Designing a nanobody against a GIY-YIG nuclease family protein

The target is a GIY-YIG nuclease family protein from unclassified Colwelliaceae.

Target sequence: MINCAVYILTNKKHGTLYIGATRDLPRRIDQHHLQAIDCFTSKYNLRTLVYYQLCDHFYVALTREKQLKNWRRQWKINLIEEDNPDWLDLSSHFA

Starting nanobody, numbered sequentially along the chain: QVQLQESGGGTVQPGGSLKLSCSAAPEIASSIRIMGWFRQAPGQEREFVAGIVLRLGHTYYADSVKGRFTISRDNAMNAVYLQMNSVKAEDTAVYYCAARKNVLKSRTPSEYDYWGQGTQVTVSS

Backbone model:
Amino acid sequence: MINCAVYILTNKKHGTLYIGATRDLPRRIDQHHLQAIDCFTSKYNLRTLVYYQLCDHFYVALTREKQLKNWRRQWKINLIEEDNPDWLDLSSHFA
Amino acid sequence: QVQLQESGGGTVQPGGSLKLSCSAAPEIASSIRIMGWFRQAPGQEREFVAGIVLRLGHTYYADSVKGRFTISRDNAMNAVYLQMNSVKAEDTAVYYCAARKNVLKSRTPSEYDYWGQGTQVTVSS
């Protein structure tokens, strides 16, 4: 099962964006929901998963994460809205 | 006008393998978010088999096929495949390709926007 991913969390539609990479997306999302692993995402209540890209290898996810962190905010919004125009919480994909 | 086209159906022995394919017509490719497979045996309701969130890569399966069937997508994201391994007599059905505009997954036929004509898979010894 492919679980490596780059992902984007937010607190509301067009809110604060957090970009991360992980070897195990389902587990990482659970950790964010419990607010157990990152002071920044906990402080800003960044729990809504609005985008992800599953990758065969972790190094691909890391490379993509670095790319996305350098993108303009509007480009990140366009990426999210390409598949998720309503900013629906995609964590249900892993429930 | 055919919007989803299945291929690959046929007869296979129990324990064997078969690969189904489905392609999406260009006019719907940009609007669909999920492609998947349903099946219908005679006298039964259409049931979910497998689905994939095309651009995000998440796959999901009916419990009855987990570990035996694998859904995958082509690089252009306008075709999907169903690899059927270790097939059983109860896998005999017409298999339908389906596509959904919404990115949230669903196992419910009425929530899918586009359908293929179906391809027969027959498992017989």

All structures and binding outcomes here are computed predictions, not laboratory measurements.

Trial 1. V53I/H58F/V103P makes predicted binding much weaker than in the starting nanobody, which remains the template. In the template's CDR2, V53 rests on target H93, while H58 contacts target Y52, H93 and F94. In CDR3, V103 lies against target N84 and L90, and its backbone hydrogen-bonds to H93. Proline could disturb that backbone, but the variant cannot be placed reliably on the target, and no single substitution can be blamed.

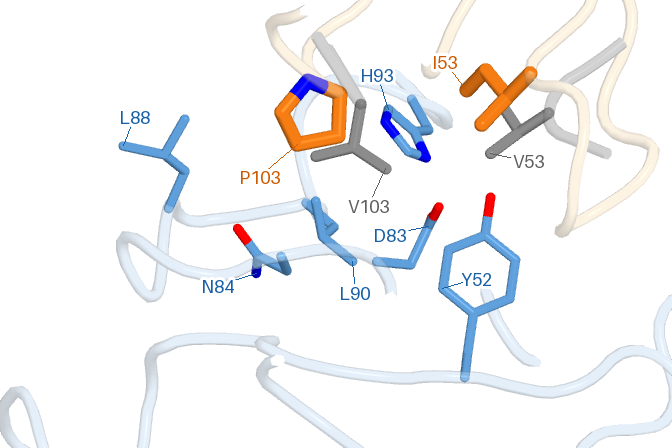
V103P and V53I, with old side chains in gray, new ones in orange and target Y52, D83, N84, L88, L90 and H93 in blue. Each close-up shows one of several predicted models, with close polar atoms joined by dashes; a bond that most other predictions lack is treated as absent in the text.

Trial 2. G57P is predicted to weaken binding greatly. This CDR2 glycine only grazes target L54, yet replacing it leaves the binding mode uncertain. Glycine allows backbone angles that proline forbids, so the loop's shape may matter more here than direct contact.

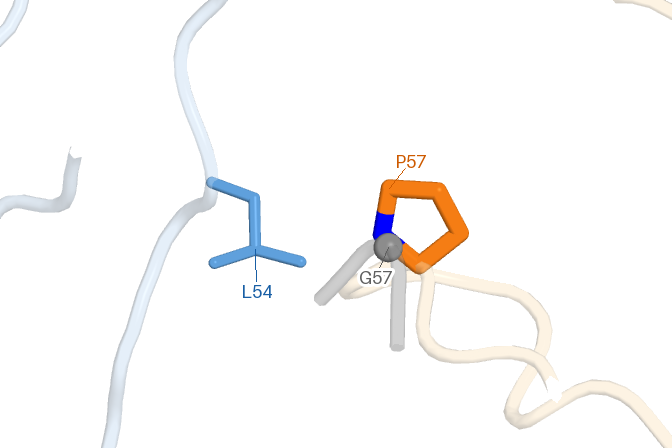
G57P beside target L54.

Trial 3. V53I/V103I/P109E comes out behind in the prediction. Each isoleucine adds a carbon to a valine that already meets the target around H93, while glutamate adds charge at a position with no lasting target contact. Crowding is plausible, but there is no dependable model of the complex to show it.

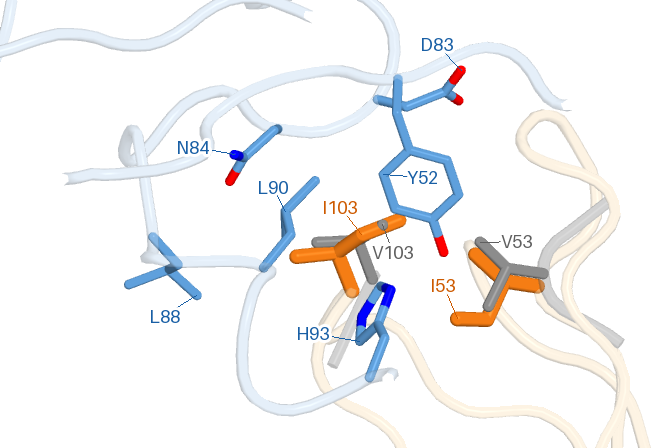
V103I and V53I with target Y52, D83, N84, L88, L90 and H93.

Trial 4. With G57Y/V103L, predicted binding is much weaker. Tyrosine puts a large ring where the binder had only glycine beside target L54, and leucine reaches farther than the valine that fitted against target N84 and L90. Either could disrupt the fit, although the new contacts are unresolved.

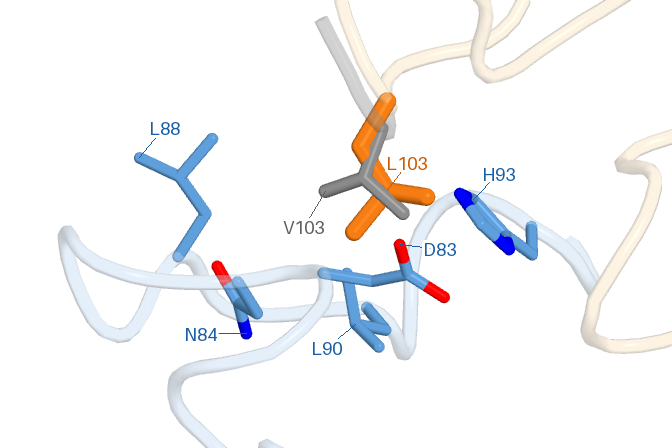
V103L near target D83, N84, L88, L90 and H93.

Trial 5. R55S/L56Y/L104W falls far behind in the prediction. Binder R55 forms salt bridges with target E82 and D83, which a short, neutral serine cannot preserve. Binder L56 lies against target Y51 and Y52, and binder L104 against target L88, and both become bulky aromatics. Lost charge pairing and excess size may each help explain why no convincing complex emerges.

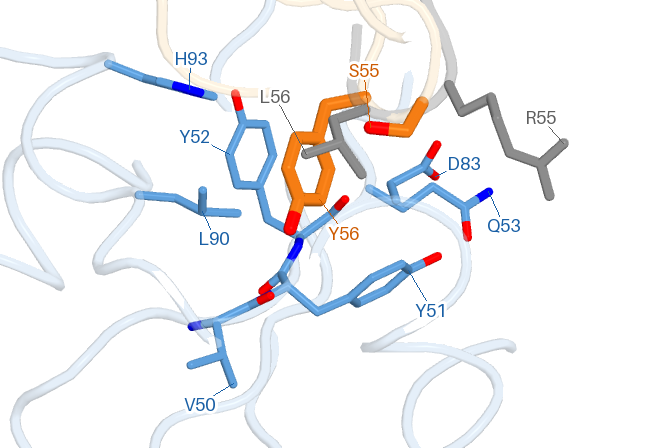
L56Y and R55S, overlaid on the template's pose, with target Y51, Y52, Q53 and D83 among the residues shown.

Trial 6. R33Y/L56Y/L104F is predicted to weaken binding sharply. R33, in the binder's CDR1, forms a salt bridge with target D83 and hydrogen-bonds to the backbone of target E82 and D83. Tyrosine lacks the positive charge that suits this acidic stretch of helix. Both leucines again become rings, however, and the variant's position is too uncertain to separate the effects.

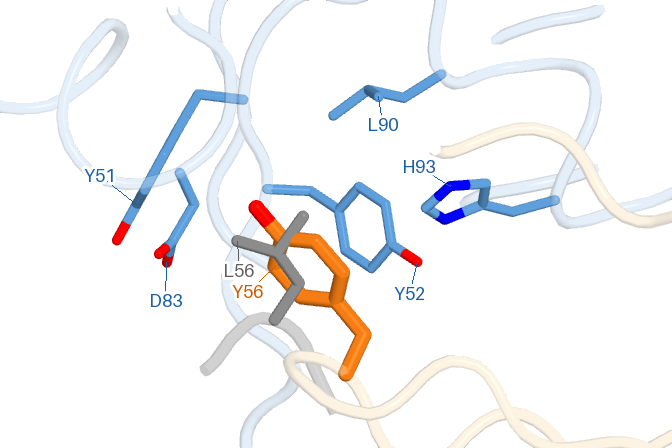
L56Y with target Y51, Y52, D83, L90 and H93.

Trial 7. For L56V/G57N/V103L, predicted binding is far weaker. Valine shortens the side chain that reached target Y51 and Y52, asparagine replaces the flexible glycine, and leucine enlarges the residue beside target N84 and L90. The new contacts cannot be read with confidence, but keeping binder positions 56 and 103 hydrophobic is not enough in this combination.

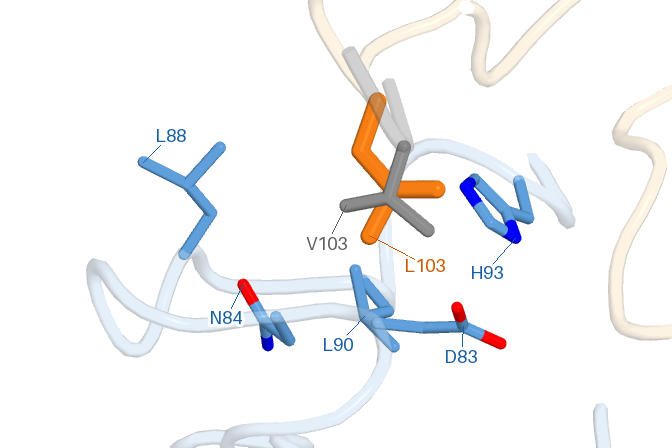
V103L shown against target D83, N84, L88, L90 and H93.

Trial 8. R33E/R55P/L104Q comes out far behind in the prediction. Both arginines that paired with the target's acidic E82 and D83 are gone, and one becomes an acid itself, which probably brings repulsion. Proline also restricts CDR2, and polar glutamine replaces the leucine touching target L88. No well-defined binding mode remains.

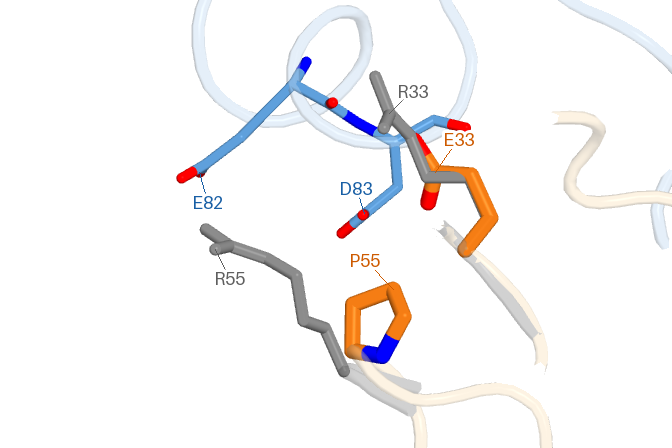
R55P and R33E, overlaid on the template's pose, beside target E82 and D83.

Trial 9. K105T is predicted to strengthen binding, and this variant becomes the template. The CDR3 lysine leaned on target H93 and hydrogen-bonded to its backbone. Threonine keeps the packing but gives up the bond, so these contacts alone do not explain the gain. A compact residue may simply be easier to accommodate here than a long, flexible, charged one.

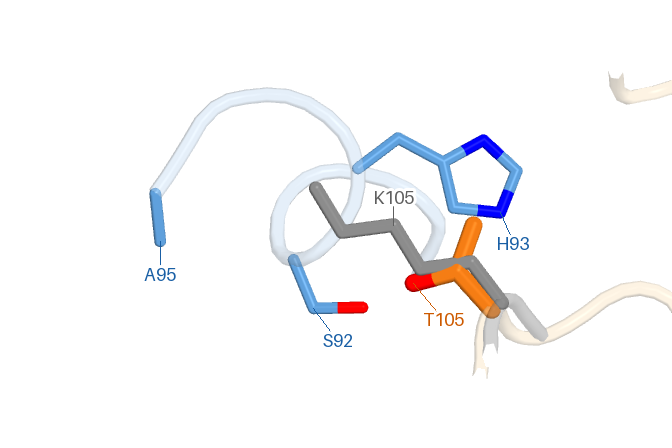
K105T near target S92, H93 and A95.

Trial 10. L56R/L104T leaves predicted binding much weaker than in the new template. There, binder L56 touches target Y51 and Y52 and shares a backbone hydrogen bond with target L54, while binder L104 meets target L88. A charged arginine and a small, polar threonine probably suit these largely nonpolar contacts poorly, though the variant's placement is unreliable.

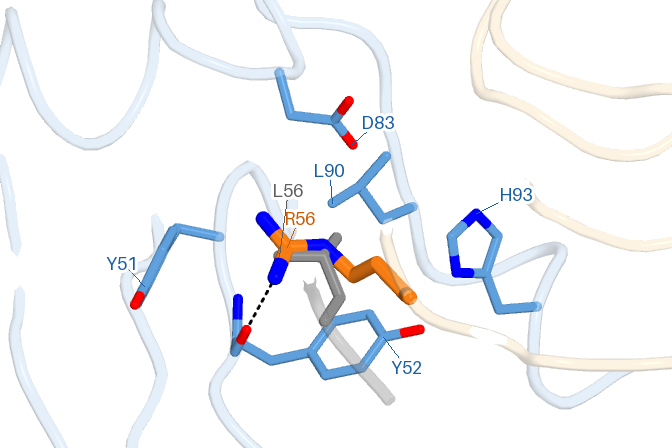
L56R with target Y51, Y52, D83, L90 and H93.

Trial 11. R55K/V103T is predicted to weaken binding greatly. Lysine keeps the charge facing target E82 and D83 but lacks arginine's broad hydrogen-bonding group. Threonine keeps valine's shape but brings a hydroxyl to a site touching target D83, N84 and L90. Both substitutions look conservative, yet the complex becomes ill-defined, suggesting that at least one site needs more than matching charge or size.

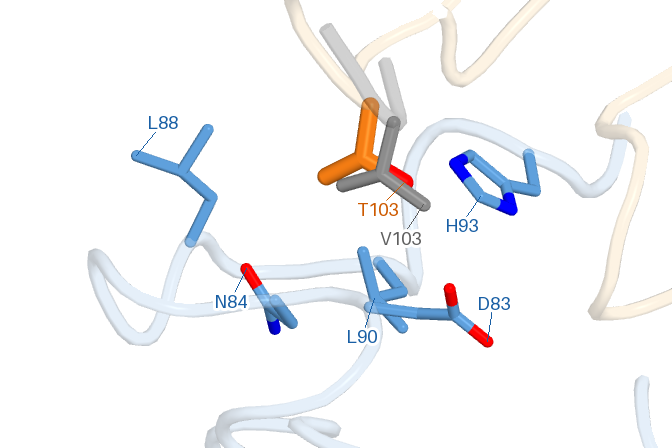
V103T among target D83, N84, L88, L90 and H93.

Trial 12. L56M/T59I comes out ahead in the prediction, and both substitutions enter the template. Binder M56 retains the contacts with target Y51, Y52 and L54 and also reaches target L90. Next to it, binder R55 gains a backbone hydrogen bond to target Q53. Methionine's slender, flexible chain plausibly fits this surface better. Binder position 59 has no persistent target contact before or after, but an indirect contribution cannot be excluded.

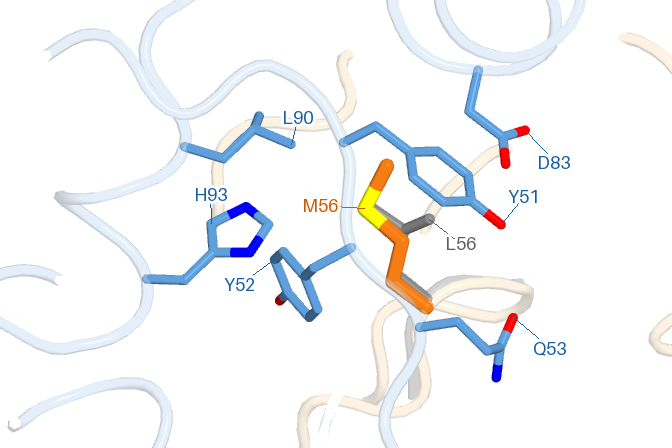
L56M with target Y51, Y52, Q53, D83, L90 and H93.

Trial 13. With H58F/T105A/R107K, predicted binding is stronger, and all three are carried forward. Binder F58 loses histidine's hydrogen bond to the target H93 backbone but still nestles against target Y52, H93 and F94, whose rings may favor a nonpolar partner. Binder A105 trades packing on target H93 for a backbone hydrogen bond to it. Target L90 now meets binder L104 instead of V103, while binder position 107 still makes no sustained contact. The gain cannot be assigned to any one substitution.

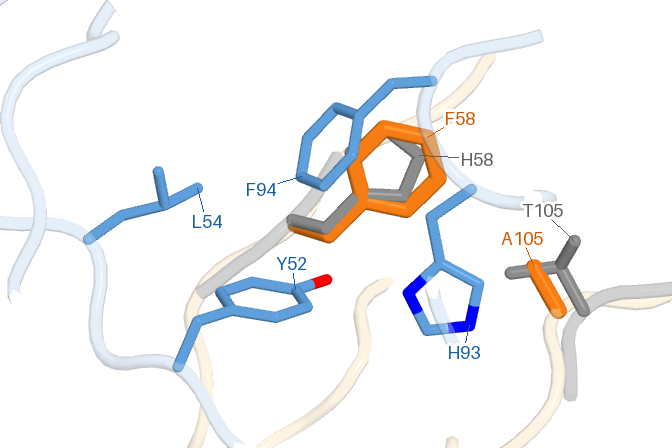
H58F and T105A beside target Y52, L54, H93 and F94.

Trial 14. R33Q/V103I drops far behind the template in the prediction. Binder Q33 only brushes target D83, losing arginine's salt bridge there and its hydrogen bond to the target E82 backbone. Binder I103 keeps its backbone bond to target H93 but contacts target L90 in place of D83 and N84, and binder A105 loses its bond to H93. Both the missing charge pair and an altered CDR3 fit may contribute.

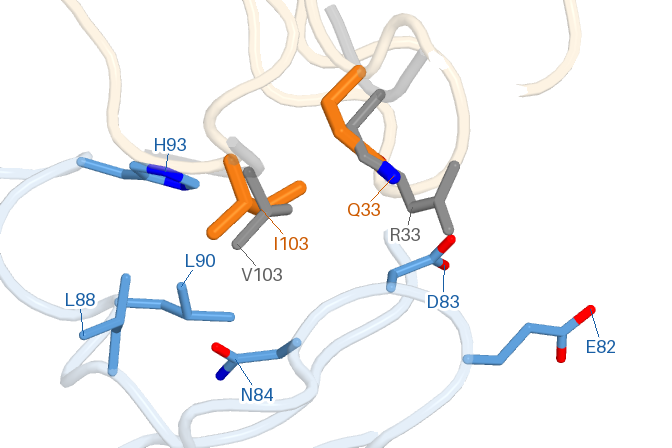
V103I and R33Q with target E82, D83, N84, L88, L90 and H93.

Trial 15. M56L/F58G/A105K makes predicted binding much weaker. Binder G58 forms a backbone hydrogen bond to target Y52 but has no ring to lay against target Y52, H93 and F94. Binder L56 touches target D83 rather than L90, and binder L104 loses L90 as well. Binder K105 rests on target H93 without alanine's backbone bond. Reduced hydrophobic packing is a likely cause, apparently outweighing the new hydrogen bond.

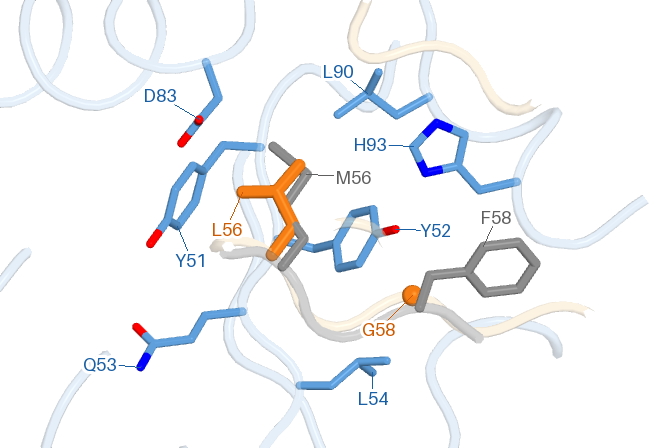
M56L and F58G with target Y51, Y52, Q53, L54, D83, L90 and H93.

Trial 16. T108R leaves predicted binding about the same, and the template is kept. Neither threonine nor arginine at this CDR3 position engages the target consistently. Extra positive charge seems to offer little without an acidic partner within reach.

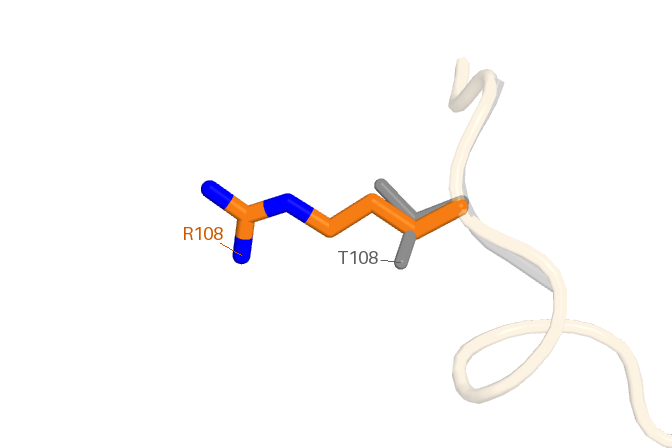
T108R, with no target residue close enough to be drawn.

The best design is the one from trial 13. It carries L56M/H58F/T59I/K105A/R107K relative to the starting nanobody, its predicted binding is much stronger, and its interface is modelled with confidence.

Final sequence: QVQLQESGGGTVQPGGSLKLSCSAAPEIASSIRIMGWFRQAPGQEREFVAGIVLRMGFIYYADSVKGRFTISRDNAMNAVYLQMNSVKAEDTAVYYCAARKNVLASKTPSEYDYWGQGTQVTVSS

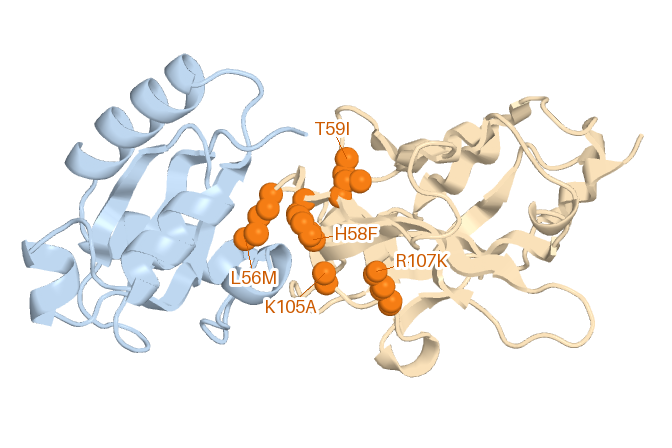
The final complex, with the target in pale blue, the binder in pale orange and side chains that differ from the start as orange spheres.

The predictions favor a binder that serves two neighboring surfaces of this target. The acidic pair E82 and D83 calls for arginines at binder positions 33 and 55. The aromatic and nonpolar surface calls for closely sized hydrophobic side chains: methionine at binder position 56 against target Y51, Y52 and L90, phenylalanine at 58 against target Y52, H93 and F94, and valine at 53 against target H93. In CDR3, the predictions favor valine at 103 beside target D83 and N84, leucine at 104 on target L88 and L90, and a small residue at 105, with the backbone at 103 and 105 hydrogen-bonding to target H93.

They disfavor removing either arginine, replacing glycine at binder position 57, stripping the ring from 58, exchanging valine at 103, keeping lysine at 105, or putting aromatic or polar residues at 56 and 104. Among these preferences, only glycine over proline at 57 and threonine over lysine at 105 rest on single substitutions, and the rest are inferred from combined substitutions and modelled contacts.